# Mutating a minibinder against a DUF3455 domain-containing protein

A tyrosine on one strand of the target, a DUF3455 domain-containing protein from Burkholderiaceae, offered a binder two kinds of contact: an aromatic ring to lie against and a hydroxyl for hydrogen bonding. Leucines, glutamines and a second tyrosine lay nearby, and a 63-residue minibinder was modelled against this surface. All structures and binding effects described here were computed rather than measured.

Target sequence: MTLTASGVQNYSCEFDAQHQLGWVFKSPLATLYDASGHATVRHGAGPSWETEDGSRIVGHVLAQQPSETRASIPQLLLETHSTAGSGPLSAVRYVQRLHTVGGLAPTAPCSTEHQAGSSPYLADYVFYR

Starting binder sequence: QSEDEERALRLLLEMKRRGGEITFADDFDPDLRELYEALDESKNETPEERAAVLARVRRRLAR

A model of the two together, with the target as the first chain:
Amino acid sequence: MTLTASGVQNYSCEFDAQHQLGWVFKSPLATLYDASGHATVRHGAGPSWETEDGSRIVGHVLAQQPSETRASIPQLLLETHSTAGSGPLSAVRYVQRLHTVGGLAPTAPCSTEHQAGSSPYLADYVFYR
Amino acid sequence: QSEDEERALRLLLEMKRRGGEITFADDFDPDLRELYEALDESKNETPEERAAVLARVRRRLAR
Repeated sequence: MTLTASGVQNYSCEFDAQHQLGWVFKSPLATLYDASGHATVRHGAGPSWETEDGSRIVGHVLAQQPSETRASIPQLLLETHSTAGSGPLSAVRYVQRLHTVGGLAPTAPCSTEHQAGSSPYLADYVFYR
Repeated sequence: QSEDEERALRLLLEMKRRGGEITFADDFDPDLRELYEALDESKNETPEERAAVLARVRRRLAR
């Protein structure tokens, strides 16, 4: 099952080990659409994927590779497990993030600790049992 | 369990073939990474040698 995502990568302004402020990735927030354009999955922190009928999975990254598009977040392979419900996502064990566009930290430097920043992104998510 | 591992190996090899070199997470299973690397290297061998590598990998996964 392949869905197309439109959303944002959320960042926060944090001090690093050299006491300099910089953008740190925090969470995605996206809606995933089927080929007909219907919103079918919500994608958020965890990372998590959730259907309206309440099936929910959470993943952790196994591997990555650069995007096919410059200045874009990497492509990923994630391993997942069900955390709620019985439905389309419940048997999913792997998720790929492919064809990523955008989503890198904002180019404007941040200046205040905990300042929020968001960057729009597109991707395809492929769900495997 | 071995079916899940075989699926992961297949997906990783397909990612490499389509998009180039892969960076593994720090906590990725080192035994599974070793199997991936053996399979990835076998693509440069004769068909007979590649079949032998595949047979060894399948035996490891069946344990």

The binder's first helix lay across target Tyr94, Tyr128, Leu77 and Gln65. The following loop formed backbone hydrogen bonds with target Gln64 and Leu62. Every mutation was made in the binder, and each design was built on and compared with the running best, initially the starting sequence.

## Design 1: threonine 23 to phenylalanine

In the binder's loop, Thr23 paired backbone to backbone with target Gln64. Phenylalanine was predicted to be tolerated, without a gain, and was not kept. Phe23 preserved the hydrogen bond, which requires no particular side chain, and rested against target Pro66, a contact that apparently added little.

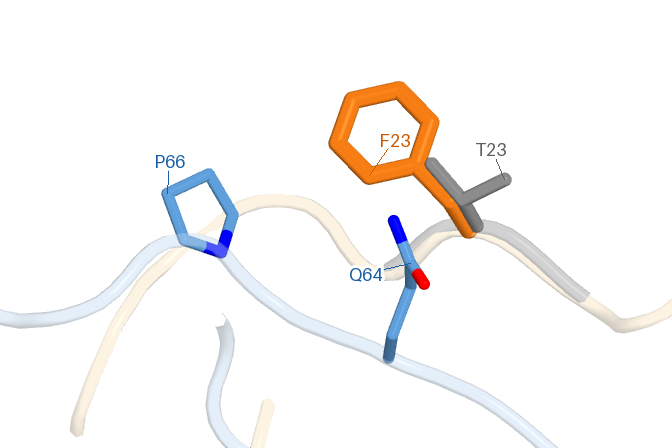
Threonine 23 to phenylalanine beside target Gln64 and Pro66, with the old side chain gray, the new one orange and target residues blue. Only one of the repeated predictions is pictured each time, with dashes for its possible hydrogen bonds; the discussion ignores those that don't recur across predictions.

## Design 2: aspartate 4 to tyrosine

Early in the first helix, Asp4 hydrogen-bonded through its backbone to target Tyr94. Predicted binding was about the same with tyrosine, so the running best stood. Tyr4 retained that bond and lay against target Arg93. Aromatic rings and negative charges both suit arginine, so the exchange may have been an even one.

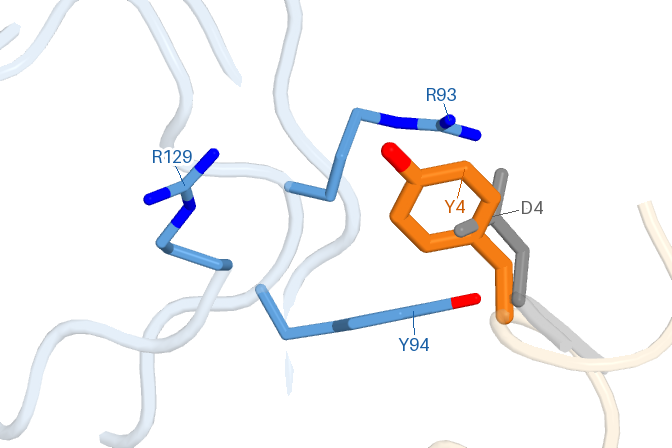
Aspartate 4 to tyrosine, with target Arg93, Tyr94 and Arg129.

## Design 3: leucine 11 to phenylalanine and glycine 19 to tyrosine

Binder Leu11 nestled among target Leu77, Tyr94 and Tyr128, while Gly19, at the end of the same helix, grazed target Gln65. The pair was predicted to be severely damaging and was discarded. The binder could not be placed reliably, leaving no new contacts to interpret. Either ring might have been too bulky for its position.

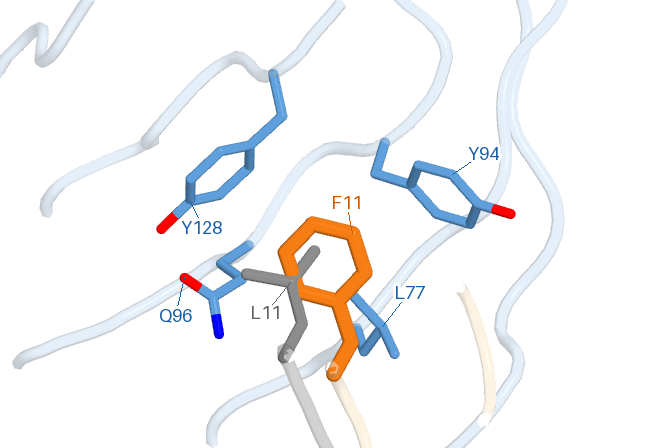
Leucine 11 to phenylalanine, with target Leu77, Tyr94, Gln96 and Tyr128.

## Design 4: glycine 19 to leucine

Binder Gly19, with its faint contact to target Gln65, was next changed alone. Leucine was predicted to diminish binding greatly, and glycine stayed. The binder adopted a different pose, in which Leu19 had no consistent target contact. Glycine permits backbone angles that often terminate helices, so losing it may have disturbed the turn into the loop, both here and in the preceding design.

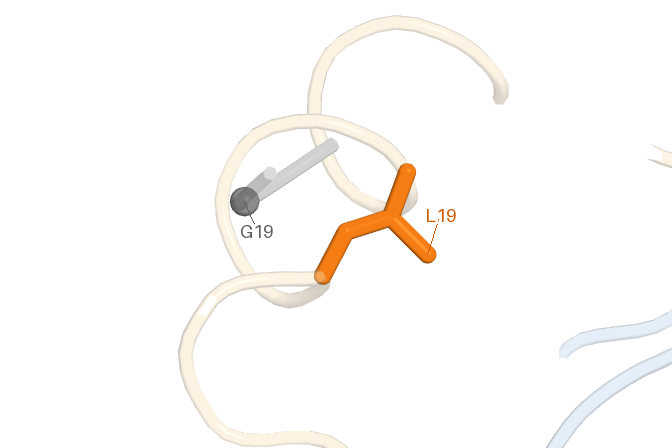
Glycine 19 to leucine, with the old binder superimposed on the new pose.

## Design 5: arginine 7 to methionine

From the first helix, Arg7 leaned on target Tyr94 and hydrogen-bonded to the backbone of target Arg129. Methionine was predicted to boost binding, and this design became the running best. Met7 gave up the hydrogen bond but touched both target Tyr94 and Tyr128. A flexible, uncharged side chain probably suited these rings better, and it also removed a positive charge near target Arg129.

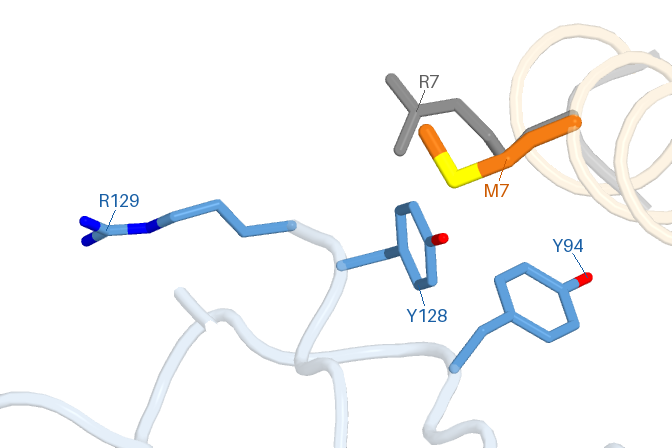
Arginine 7 to methionine, with target Tyr94, Tyr128 and Arg129.

## Design 6: alanine 8 to isoleucine and glutamate 21 to proline

Binder Ala8 sat against target Tyr94, and Glu21 in the binder's loop skimmed target Gln64, Gln65 and Pro66. The mutations were predicted to be tolerated but no better, and were set aside. Ile8 additionally reached target Leu62, while Pro21 remained peripheral. The backbone of binder Gly19 gained a hydrogen bond to target Gln65, but binder Met7 lost target Tyr128, so gains and losses may have cancelled.

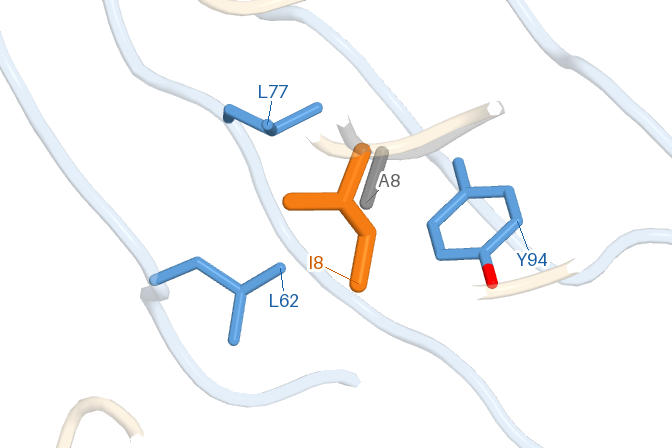
Alanine 8 to isoleucine, with target Leu62, Leu77 and Tyr94.

## Design 7: asparagine 44 to alanine

Asn44 lay in a later binder loop, without lasting contact to the target. Alanine was predicted to be neutral and was not adopted. Binder Met15 picked up a contact with target Gln64, but Ala44 stayed out of the interface, which probably explains the indifference.

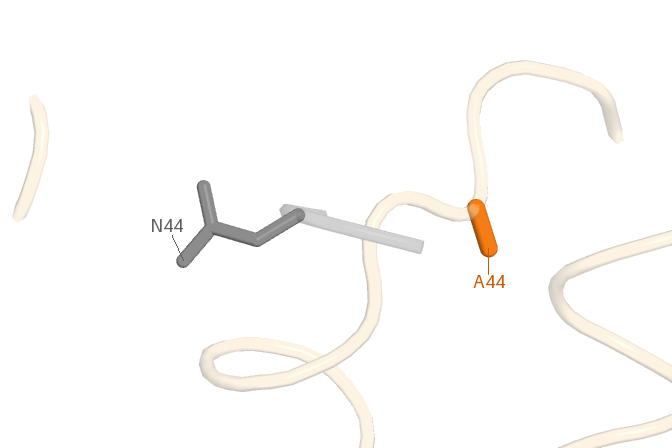
Asparagine 44 to alanine, with the old binder overlaid on the new pose.

## Design 8: arginine 18 to aspartate

Late in the first helix, Arg18 brushed target Gln96 and Leu98. Reversing its charge left predicted binding essentially unchanged, and the running best remained. Asp18 made no persistent target contact, while the backbone of binder Gly19 bonded to target Gln65. The arginine's glancing contacts seemed dispensable.

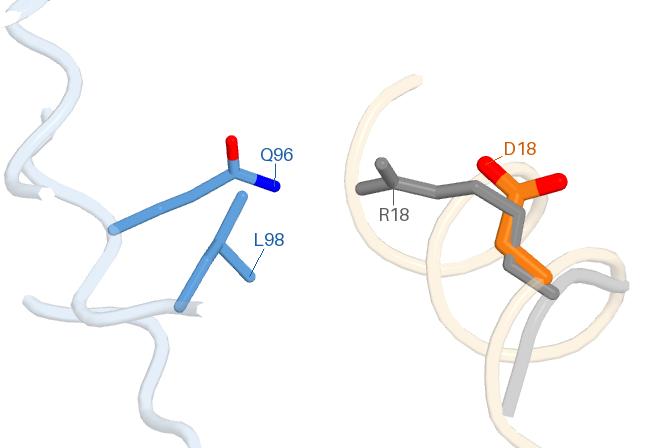
Arginine 18 to aspartate, with target Gln96 and Leu98.

## Design 9: threonine 23 to tyrosine and phenylalanine 28 to valine

Within the binder's loop, Thr23 paired with the backbone of target Gln64, and Phe28 pressed against target Leu62. Together the mutations were predicted to be tolerated, though neither was carried forward. Tyr23 kept the pairing and met target Pro66, whereas Val28 scarcely reached target Leu62. Elsewhere, binder Gly19 bonded to target Gln65, binder Phe24 met target Ala63, and binder Met15 lost target Leu77. The added contacts may have offset the lost packing.

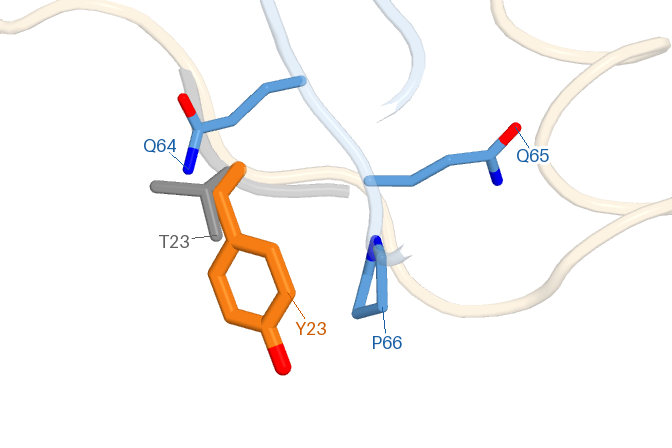
Threonine 23 to tyrosine, with target Gln64, Gln65 and Pro66.

## Design 10: threonine 23 to valine

This mutation replaced the hydroxyl of binder Thr23, the backbone partner of target Gln64, with a methyl group. It was predicted to be damaging and was rejected. Val23 kept the hydrogen bond, so the contacts did not explain the decline. Phenylalanine and tyrosine had also displaced threonine's hydroxyl, but they reached target Pro66, perhaps a compensation that valine lacked.

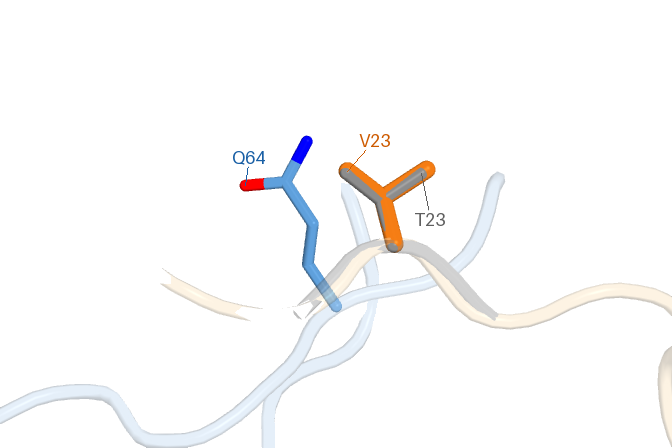
Threonine 23 to valine, with target Gln64.

## Design 11: lysine 16 to leucine and phenylalanine 28 to methionine

Lys16 in the first helix lightly touched target Gln65, and binder Phe28 lay on target Leu62. A large loss of binding was predicted for this pair, which was dropped. Leu16 still only grazed target Gln65, and Met28 made little contact with target Leu62. Binder Arg18 gained a salt bridge to target Glu68 and a hydrogen bond to target His99, and binder Phe24 met target Ala63. These additions may have reflected an unfavorable shift of the helix. Because reduced packing at position 28 had been tolerated in design 9, methionine could not simply be blamed.

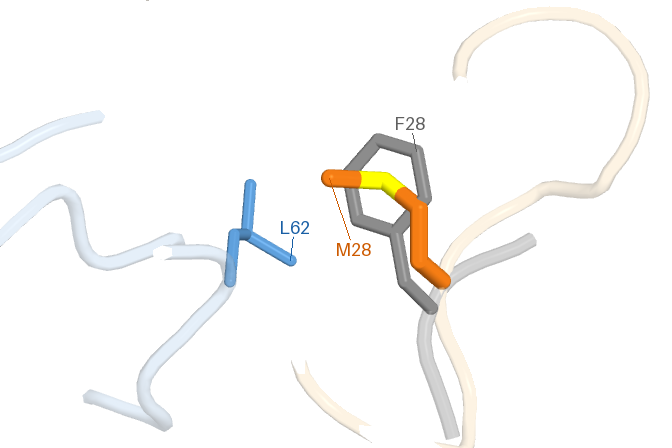
Phenylalanine 28 to methionine, with target Leu62.

## Design 12: arginine 18 to leucine and glutamate 21 to aspartate

Both binder residues sat at the rim, Arg18 beside target Gln96 and Leu98, and Glu21 beside target Gln64, Gln65 and Pro66. The prediction showed no clear change, and the running best was retained. Leu18 did not engage the target, Asp21 remained marginal, and binder Gly19 again bonded to target Gln65. Neither side chain appeared to contribute much directly.

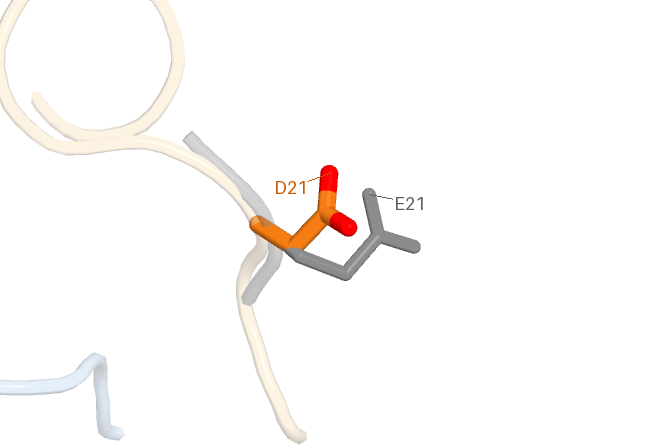
Glutamate 21 to aspartate in the binder.

## Design 13: glutamate 21 to proline and leucine 54 to valine

Binder Glu21 skirted target Gln64, Gln65 and Pro66, while Leu54, in the third helix, had no regular target contact. The combination was predicted to be advantageous, and both mutations joined Met7 in the running best. Pro21 made the same faint contacts and Val54 stayed off the target, so the contacts offered no explanation. Proline may have stiffened the loop, or valine may have adjusted the binder's own packing. Neither was tested alone, and proline had brought no net gain alongside Ile8, so the credit belonged to the pair.

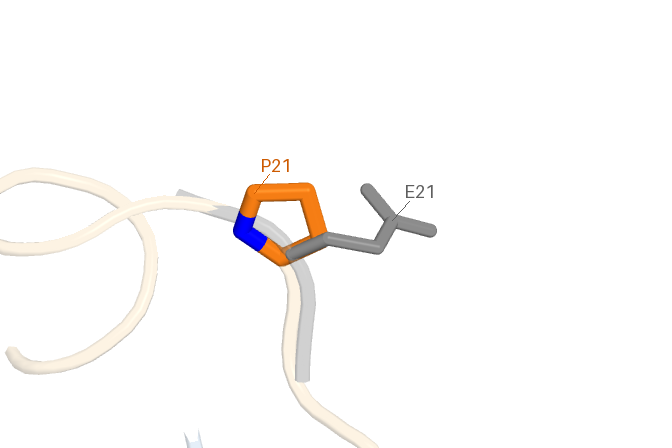
Glutamate 21 to proline in the binder.

## Design 14: glutamate 48 to alanine

Glu48, also in the third helix, made no sustained contact with the target. Alanine was predicted to be tolerated, with no advantage, and was left out. Ala48 was equally uninvolved, suggesting that this charge mattered little to the interface.

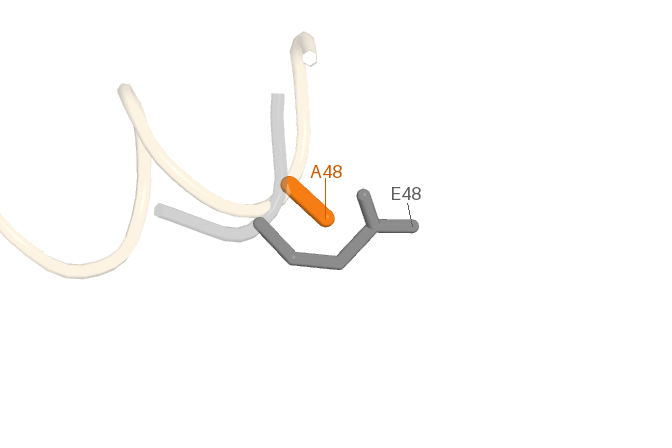
Glutamate 48 to alanine in the binder.

## Design 15: leucine 11 to lysine

Binder Leu11 occupied the patch formed by target Leu77, Tyr94 and Tyr128. Lysine was predicted to diminish binding sharply, so leucine stayed. Lys11 still touched target Leu77 and Tyr128 but lost Tyr94, and binder Met7 parted from target Tyr128. The likely cost was drawing a charged group out of water into hydrophobic surroundings with no acidic partner.

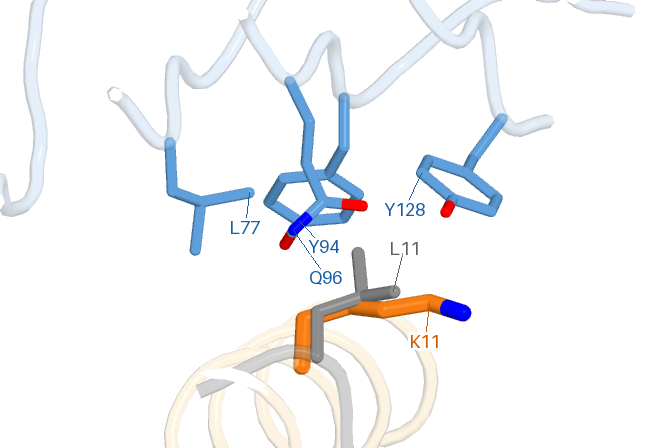
Leucine 11 to lysine, with target Leu77, Tyr94, Gln96 and Tyr128.

## Design 16: glutamate 5 to valine and phenylalanine 28 to tyrosine

Glu5 in the first helix just reached target Tyr94, and binder Phe28 rested on target Leu62. These mutations were predicted to be damaging and were not kept. Val5 and Tyr28 reproduced the old contacts, leaving the cause unclear. Valine's low preference for helices or the added hydroxyl near a leucine could have contributed.

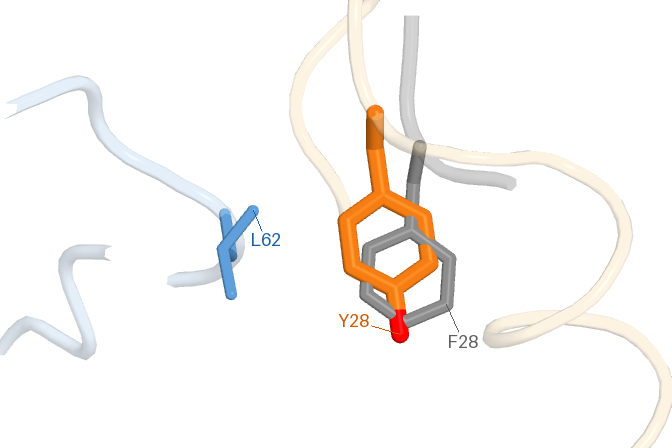
Phenylalanine 28 to tyrosine, with target Leu62.

## The final design and what the target wants

The best design overall was design 13, carrying arginine 7 to methionine, glutamate 21 to proline and leucine 54 to valine. It was predicted to bind better than the start. Its confidently modelled interface also included a salt bridge from binder Asp4 to target Arg93 and packing of binder Ile22 against target Gln65.

Final binder sequence: QSEDEEMALRLLLEMKRRGGPITFADDFDPDLRELYEALDESKNETPEERAAVVARVRRRLAR

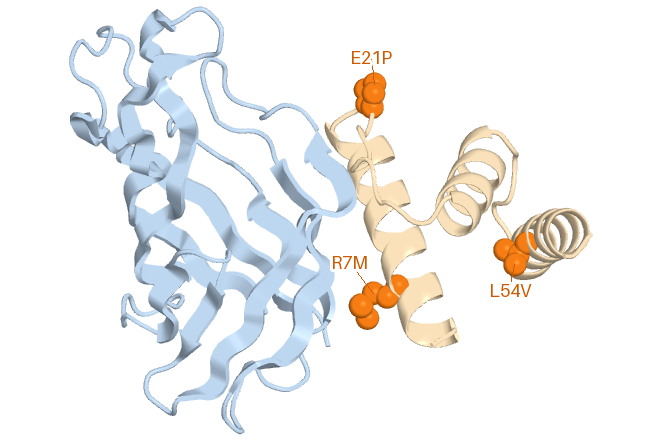
The final complex, with the target pale blue, the binder pale orange and side chains that differ from the start as orange spheres.

The predictions favored a nonpolar helix face against target Leu77, Tyr94 and Tyr128. On the binder, that meant leucine at position 11 and methionine rather than arginine at position 7, supported by Ala8, Leu12 and Met15, although the last two were never varied. The binder's loop supplied backbone hydrogen bonds from Gly20, Thr23 and Ala25 to target Gln65, Gln64 and Leu62, respectively. Position 23 accepted threonine or an aromatic ring, phenylalanine remained the best-supported choice at position 28 against target Leu62, and Pro21 was favored together with Val54.

The predictions argued against lysine at binder position 11, a bulky replacement for Gly19 and valine at position 23. Phe11, Leu16, Met28, Val5 and Tyr28 also warranted caution, though each appeared only within an unfavorable pair. Extra contacts at the rim did not by themselves improve predicted binding, so the priority was to preserve the nonpolar face and the loop's backbone pairing.